Designing a minibinder against a bacterial hydrogenase maturation protease

Our target, a hydrogenase maturation protease from Bacteria candidate phyla: MKIILCGIGDKEAGDDFFGPYIISQIKETSNLKKINCGNIPENYLNKIIDQEPDLVVFFDTLRIDNDNAVTIIVDEELLNLNPGSTSTHNLPFSAVYMFIKTHCRANVWLVGIKALSYTELTDRTKQAAARIAGYLNALDGKGEIDIMKIYENLSHILR
The 77-residue minibinder we start from: DDDDDDDEDYSERAKRFLKAIKRQAKKMAKNGWPVDEVFKIFEILVELFAKRYGLPDEAIEYLKGRVEEIAEELEEQ

Modelled complex:
């Protein structure tokens, strides 16, 4: 199973750095690749599609009611996101999802967290990012990777 | 210049692209998305598609016209 991890966010906007901060801690393997998208994930869509991944996971901040939970939104659930829910300014995330799905068969996930500050990278966000990266770095690159096991573990990280 | 297959692949990809867009547009509208916002997303997707395959302006205008038709159908529902 080939997985591409994508971080969306702004280094200078506090907790909005969540996605790229995770990506900075990832060690690539033959089956686990990473992309720092910054604020412009649309510039990397062709790079993602051309690798023909089985799973693409985006990490971003979300405008959600739950201050402390990591939220995972999978596949067609992404069509229910309001246009202003993610940190992308020029492109709603549903369009990112739709473009990937029209060009490859990957599952597409968004793993999100509510920003607590836009001026500082908070300890809550650093801890969430480190736990996510620690889990992902521990994945066995030699064995089969169960997509549902990944979902379950990511779902429990900040519960 | 001797790869006519790319032109045929583009035409079939565009057909599948528009079909996928139409299906997703109906879901977005049923989920309460304003049709104007759905249309703005489709224009972005056409621009991304055009950039990926190097489409000429005529093909881009055709695709935008088809996307506008999809948006008009949604408004009538």
């Amino acid at each position: 199973m080939k997985i591409i991890l994508c971080g969306i966010g702004d280094k200078e906007a506090g907790d909005d750095f969540f996605g790229p901060y995770i990506i900075s801690q990832i060690k690539e393997t033959s089956n686990l690749k990473k992309i720092n998208c910054g604020n412009i994930p649309e510039n990397y869509l062709n790079k993602i599609i051309d690798q023909e991944p089985d799973l693409v996971v985006f990490f971003d901040t979300l405008r959600i009611d739950n201050d402390n939970a990591v939220t995972i939104i999978v596949d067609e659930e992404l069509l229910n996101l309001n246009p202003g829910s993610t940190s992308t300014h020029n492109l709603p995330f549903s369009a990112v999802y739709m473009f990937i799905k029209t060009h490859c068969r990957a599952n597409v996930w968004l793993v999100g967290i509510k920003a607590l500050s836009y001026t500082e990278l908070t300890d809550r966000t650093k801890q969430a990012a480190a736990r996510i990266a620690g889990y992902l770095n521990a994945l066995d690159g030699k064995g089969e990777i169960d997509i549902m096991k990944i979902y379950e573990n990511l779902s429990h990280i900040l519960r | 210049d001797d790869d006519d297959d790319d032109d045929e692949d583009y035409s079939e990809r565009a057909k599948r692209f528009l079909k996928a867009i139409k299906r997703q547009a109906k879901k977005m509208a049923k989920n309460g998305w304003p049709v104007d916002e759905v249309f703005k997303i489709f224009e972005i997707l056409v621009e991304l598609f055009a950039k990926r395959y190097g489409l000429p302006d005529e093909a881009i205008e055709y695709l935008k016209g088809r996307v506008e038709e999809i948006a008009e159908e949604l408004e009538e529902q």

Enzymes of this family trim the large subunit of a hydrogenase as it matures. The site we work on combines a greasy patch with a polar edge. On the target, Leu79, Pro83, Leu91, Pro92, Ala95, Met98 and Phe99 supply most of the greasy surface, while Glu42, Asn46, Asp50, Asn80, Thr102 and His103 supply polar groups around it.

The binder meets this site with its first two helices and the loop between them. On helix 1, Phe17 packs against the target's Phe99 and Thr102, Gln24 lies on Leu79 and Met98, and Lys27 forms a salt bridge with Glu76. In the loop, Trp33 covers Pro83 and Ser94. On helix 2, Ile41, Phe42, Ile44, Leu45 and Leu48 face the greasy patch, and Arg52 reaches Asn46 and Asp50.

Everything here is computed: the structures are models, and the verdicts come from predicted interface scores, not from binding measured in a laboratory. The starting design is our first reference, and each round is compared with the best design so far.

1. The first substitution is Y53H, near the end of helix 2. In the reference, Tyr53 packs against the target's His103. What does a smaller, more polar ring do here? The predicted effect is neutral, so the reference stays. His53 makes only slight contact with His103, yet the prediction hardly moves, which suggests that the tyrosine's packing counts for little in this setting.

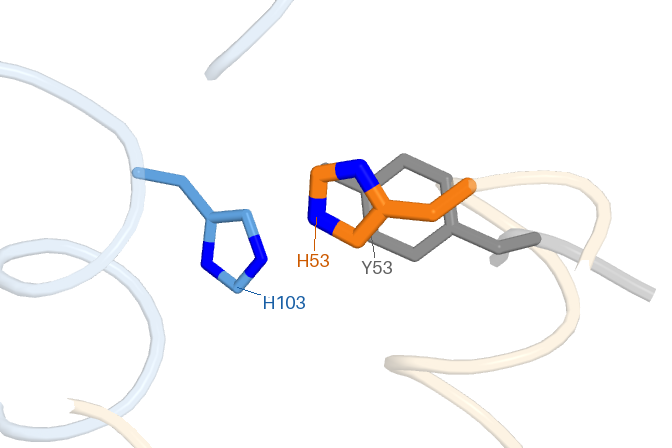
Close-up of Y53H, with the old side chain in gray, the new one in orange and the target's His103 in blue. Each close-up shows one of several predicted models, with close polar atoms joined by dashes; a bond that most other predictions lack is treated as absent in the text.

2. Two substitutions arrive together, F17L on helix 1 and F49W on helix 2. Phe17 packs on the target's Phe99 and Thr102; Phe49 only grazes Phe99 and His103. The pair is predicted to impair binding, and the reference is kept. The model no longer places the binder reliably, so there are no new contacts to read. The larger tryptophan may crowd its surroundings, but the round cannot separate the two changes.

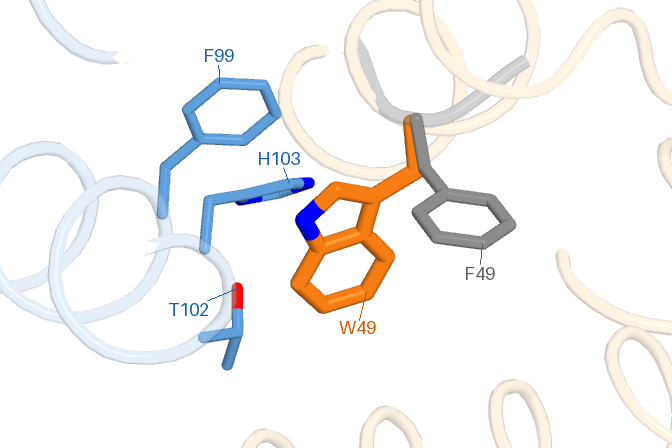
Close-up of F49W, with the target's Phe99, Thr102 and His103.

3. Next come E37F and Y53F, both on helix 2. Glu37 has no steady contact with the target, while Tyr53 packs on His103. Predicted affinity is lower with this pair, and we do not carry it forward. The modelled complex is too uncertain to show what either phenylalanine does, and the earlier contacts do not explain the drop.

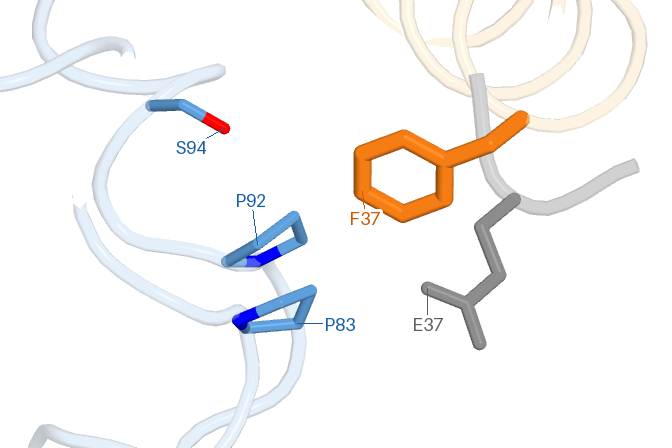
Close-up of E37F, with the target's Pro83, Pro92 and Ser94.

4. This round joins F39L and R52Y, again on helix 2. Phe39 does not steadily touch the target. Arg52 does much more: it hydrogen-bonds to and packs on the target's Asn46, and forms a salt bridge with Asp50. Together the substitutions are expected to hurt, and the reference holds. No dependable binding arrangement emerges. A plausible reason is that tyrosine lacks the positive charge that pairs with Asp50, although F39L may also contribute.

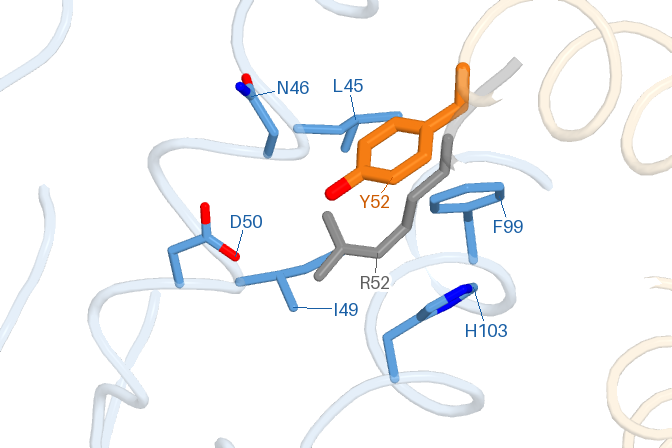
Close-up of R52Y, with the target's Leu45, Asn46, Ile49, Asp50, Phe99 and His103.

5. Now L45F and L48E, in the middle of helix 2. The binder's Leu45 packs on the target's Ala95, Met98 and Phe99, and its Leu48 packs on Phe99. The predicted effect is negative, so the reference remains. The model loses confidence in the interface. Glutamate puts a charge where a greasy side chain met Phe99, which probably costs something, but the share due to L45F is unknown.

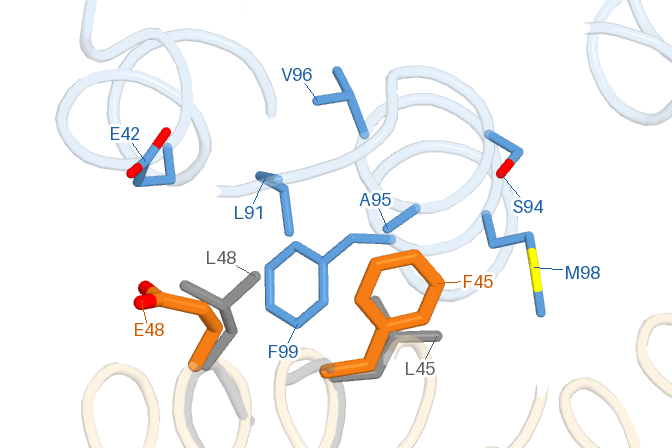
Close-up of L45F and L48E, with the variant laid onto the earlier design's pose and the target's Glu42, Leu91, Ser94, Ala95, Val96, Met98 and Phe99 shown.

6. F17L returns, this time beside W33I in the loop. Phe17 packs on the target's Phe99 and Thr102. Trp33 packs on Pro83 and Ser94 and hydrogen-bonds to the backbone of Leu79. The pair is predicted to improve binding by a large margin, and it becomes the new reference. The pose shifts. Leu17 now only brushes Thr102, Ile33 keeps the contact with Pro83, and the binder's Leu45 loses Met98. In exchange, the side chains of Gln24 and Lys27 hydrogen-bond to the backbone of Leu79, and Lys27 also bonds to Asn80. The smaller isoleucine may permit this arrangement, but neither substitution is tested alone.

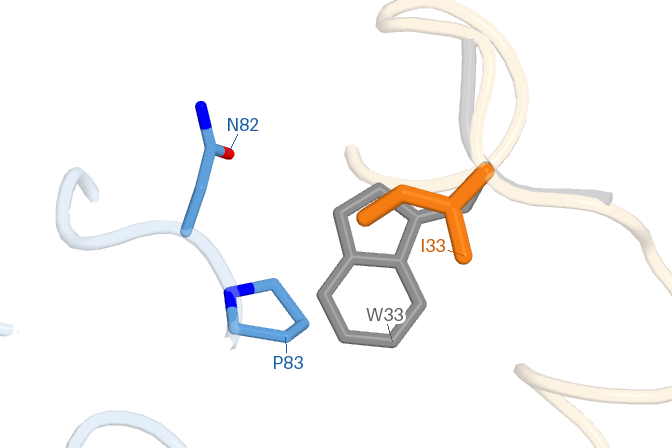
Close-up of W33I, with the old binder laid onto the new pose and the target's Asn82 and Pro83 shown.

7. Here we have a single substitution, L48F on helix 2. The binder's Leu48 packs on two target residues, Leu45 and Phe99. Predicted affinity is much lower, and the reference does not change. The model cannot settle on a trustworthy interface. Both side chains are greasy, so polarity is not the issue; the likelier problem is that the phenylalanine ring is too bulky for this spot.

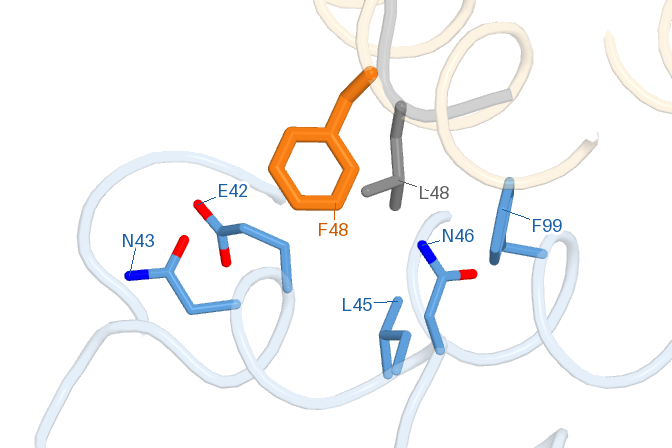
Close-up of L48F, with the variant laid onto the earlier design's pose and the target's Glu42, Asn43, Leu45, Asn46 and Phe99 shown.

8. The next pair is R13K on helix 1 and I60T on helix 3. Arg13 packs on the target's His103 and hydrogen-bonds to its backbone, whereas Ile60 has no steady contact with the target. The predicted effect is positive, and both substitutions enter the reference. Lys13 still packs on His103 but loses the hydrogen bond, and Thr60 remains off the interface. Elsewhere, the binder's Ile44 gains Asn90 and its Leu45 gains Leu91. Those gains may account for the improvement, though we cannot say which substitution brings them.

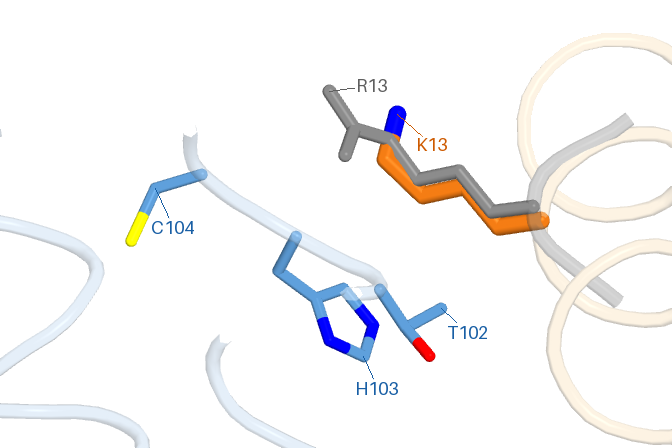
Close-up of R13K, with the target's Thr102, His103 and Cys104.

9. R52W and Y53E change two neighbors on helix 2. Arg52 hydrogen-bonds to the target's Asn46, packs on Asn46, Ile49 and His103, and forms a salt bridge with Asp50. Tyr53 packs on and hydrogen-bonds to His103. This pair is predicted to impair binding severely, so we keep the reference. No reliable interface is left to inspect. As with R52Y, the new residue at 52 cannot supply a positive charge for Asp50, a likely part of the loss; the effect of Y53E remains unseparated.

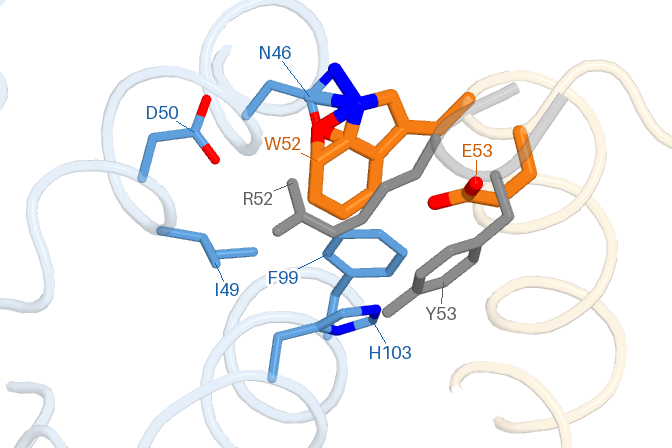
Close-up of R52W and Y53E, with the target's Asn46, Ile49, Asp50, Phe99 and His103.

10. We turn to L17H on helix 1 and L45W on helix 2. Leu17 just brushes the target's Thr102, while the binder's Leu45 packs on Leu91, Ala95 and Phe99. The combination is expected to hurt badly, and it is set aside. The model offers no convincing placement. Tryptophan is far bulkier than the leucine it replaces among those three residues, so crowding is a reasonable guess, but L17H cannot be cleared.

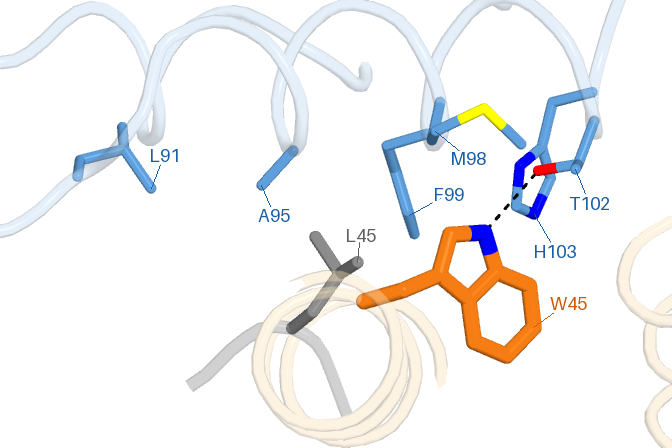
Close-up of L45W, with the target's Leu91, Ala95, Met98, Phe99, Thr102 and His103.

11. Q24A and F42G both remove side-chain bulk. Gln24 hydrogen-bonds to the backbone of the target's Leu79 and packs on Leu79 and Met98; Phe42 also packs on Met98. Predicted affinity is essentially unchanged, and the reference stays in place. Ala24 keeps its packing on both residues, while Gly42 has no steady contact. Lys27 recovers a salt bridge with Glu76 but loses its hydrogen bond to Asn80, to which Asn31 now bonds. Glu37 gains Pro83 as Met28 loses it, and Lys13 leaves His103. These gains and losses may roughly cancel.

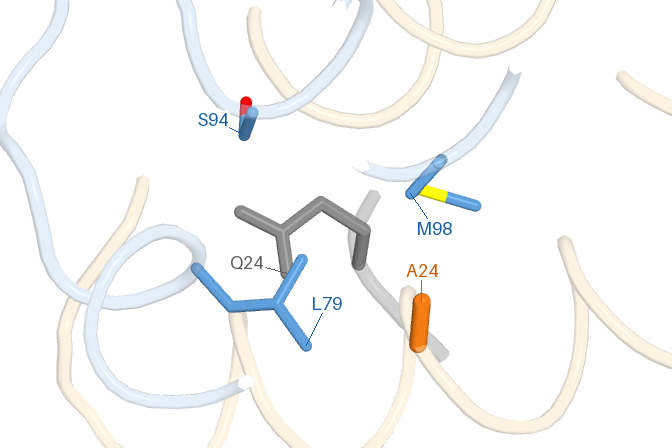
Close-up of Q24A, with the target's Leu79, Ser94 and Met98.

12. Y53H comes back, alone, on the current reference. Tyr53 now both packs on and hydrogen-bonds to the target's His103. This time the substitution is predicted to improve binding, and it joins the reference. His53 keeps the hydrogen bond without the listed packing. The binder's Leu45 picks up Met98 and gives up Leu91, and Ile44 gives up Asn90. Histidine is smaller than tyrosine yet still polar, which may let it keep the useful bond here; in round 1 no such bond appeared.

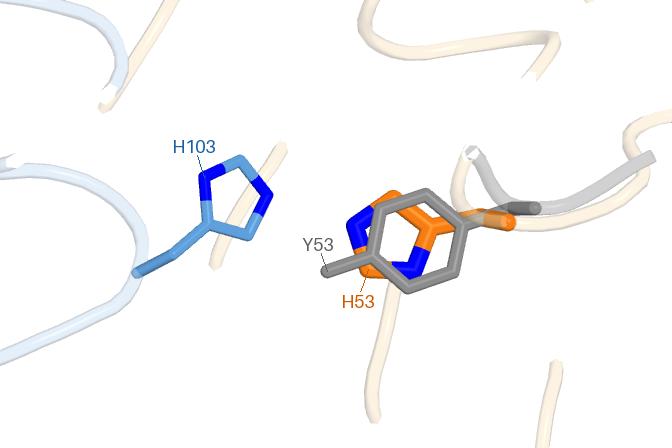
Close-up of Y53H on the later reference, with the target's His103.

13. On helix 1 we pair Q24N with N31S. Gln24 hydrogen-bonds to the backbone of the target's Leu79 and packs on Leu79 and Met98, while Asn31 barely reaches Asn82. The predicted effect is strongly negative, and the reference survives. Asn24 holds on to Met98 only, and Ser31 has no steady contact. Lys27 loses its bond to the Leu79 backbone, and the binder's Leu45 loses Met98. Asparagine's shorter side chain may fail to satisfy its polar group here, a problem alanine would not have.

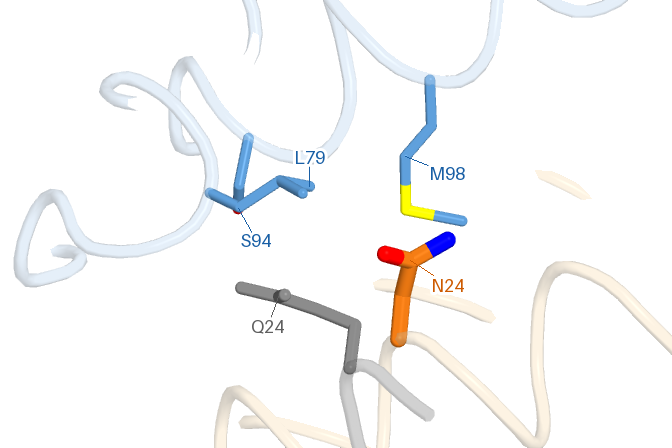
Close-up of Q24N, with the target's Leu79, Ser94 and Met98.

14. Q24N appears again, now with L48F. Gln24 has the same contacts as before, and the binder's Leu48 packs on the target's Glu42 and Phe99. Predicted affinity is far lower, and nothing is carried forward. The interface cannot be modelled with confidence. L48F alone did similar damage on an earlier reference, so its bulk is a fair suspect, but this round does not isolate it.

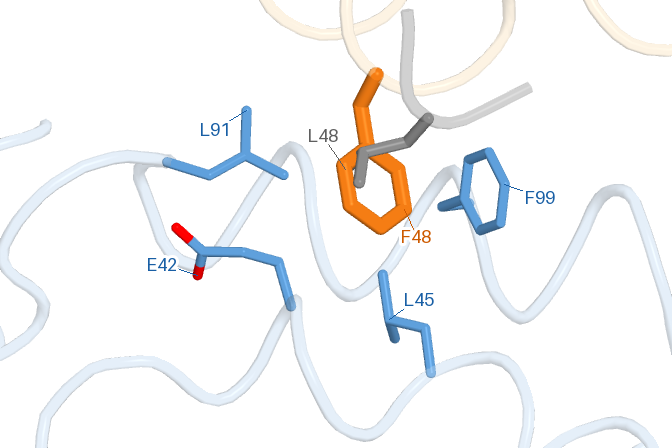
Close-up of L48F, with the target's Glu42, Leu45, Leu91 and Phe99.

15. A20V accompanies Q24N on helix 1. Ala20 lightly touches the target's Met98; Gln24 bonds to the Leu79 backbone and packs on Leu79 and Met98. The two are predicted to impair binding greatly, leaving the reference as it was. Val20 does pack on Met98, Asn24 keeps its packing on both residues, and Arg16 and Leu17 gain Thr102. But Lys27 loses Asn80 and its bond to the Leu79 backbone, packing on Glu76 instead. Losing those polar links may outweigh the added greasy contact.

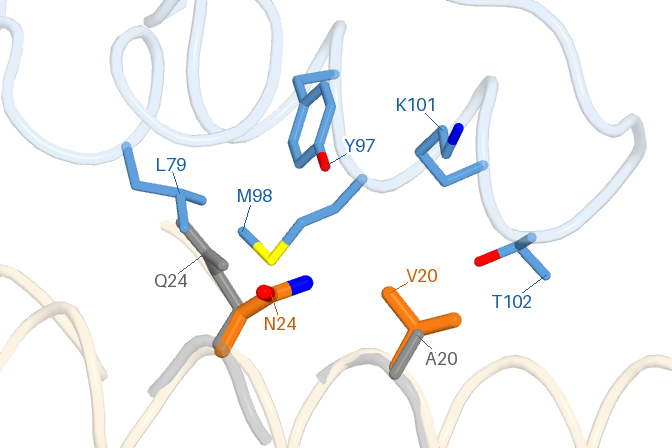
Close-up of Q24N and A20V, with the old binder laid onto the new pose and the target's Leu79, Tyr97, Met98, Lys101 and Thr102 shown.

16. K27Y on helix 1 meets F42R on helix 2. Lys27 hydrogen-bonds to the Leu79 backbone and to Asn80, on which it also packs; Phe42 packs on Met98. The pair is expected to hurt a great deal, and the reference stands. No pose can be relied on. Arginine brings a charge to a spot where a greasy ring met Met98, one possible cause, but K27Y is equally open to blame.

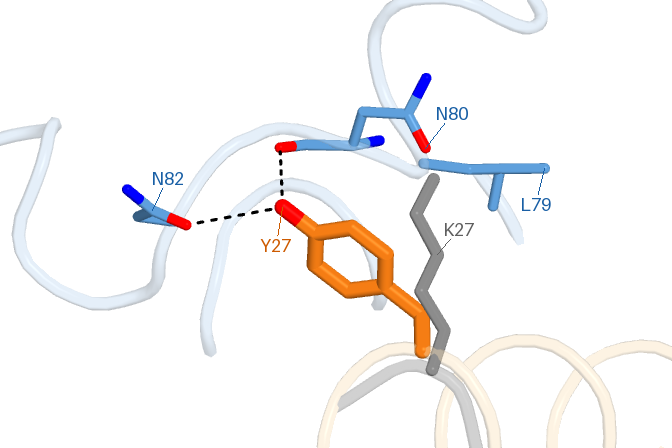
Close-up of K27Y, with the target's Leu79, Asn80 and Asn82.

The best design of the run carries R13K, F17L, W33I, Y53H and I60T: DDDDDDDEDYSEKAKRLLKAIKRQAKKMAKNGIPVDEVFKIFEILVELFAKRHGLPDEATEYLKGRVEEIAEELEEQ

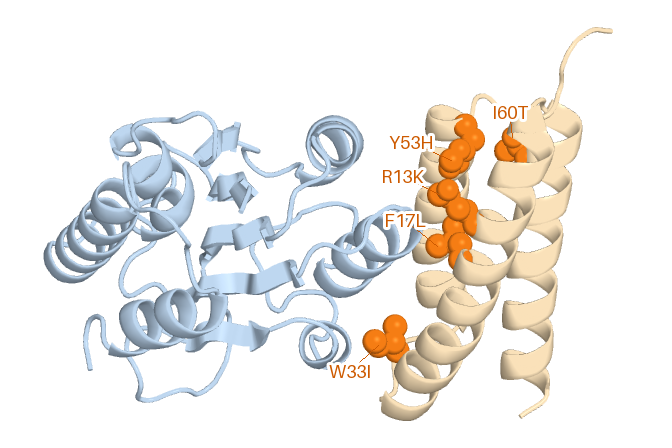
The whole final complex, with the target in pale blue, the binder in pale orange and the side chains that differ from the start as orange spheres.

Its predicted affinity is far higher than that of the starting design, and its interface is modelled with confidence. Whether it binds in reality is unknown.

So what does this target want from a binder? The predictions favor a compact greasy center on helix 2. Leucine at 45 and 48 suits the surface around Ala95, Met98 and Phe99. L48F is harmful on its own, and the larger rings tried at 45 appear only in losing pairs, so bulk there is best avoided. Position 42 is less clear: glycine is tolerated alongside Q24A, while arginine appears in a losing pair.

Around that center, the predictions favor well-placed polar groups. Arginine at 52 answers Asp50 and Asn46, and both aromatic replacements lose, though always with a partner. Lysine at 27 serves the Leu79 backbone and Asn80. At 24, glutamine works and alanine is tolerated beside F42G, but asparagine sits in three losing pairs and looks risky. Histidine at 53 suits His103 in the later design, though it is merely neutral in the first.

At the loop, a modest greasy residue such as isoleucine at 33 keeps Pro83 covered. Its gain comes jointly with F17L, which also appears in a losing pair, so leucine at 17 is no guaranteed benefit. Lysine at 13 retains contact with His103, but its gain is shared with I60T. The broader lesson is to fit the greasy center closely, keep the charge facing Asp50, and retest a substitution when the pose around it has changed.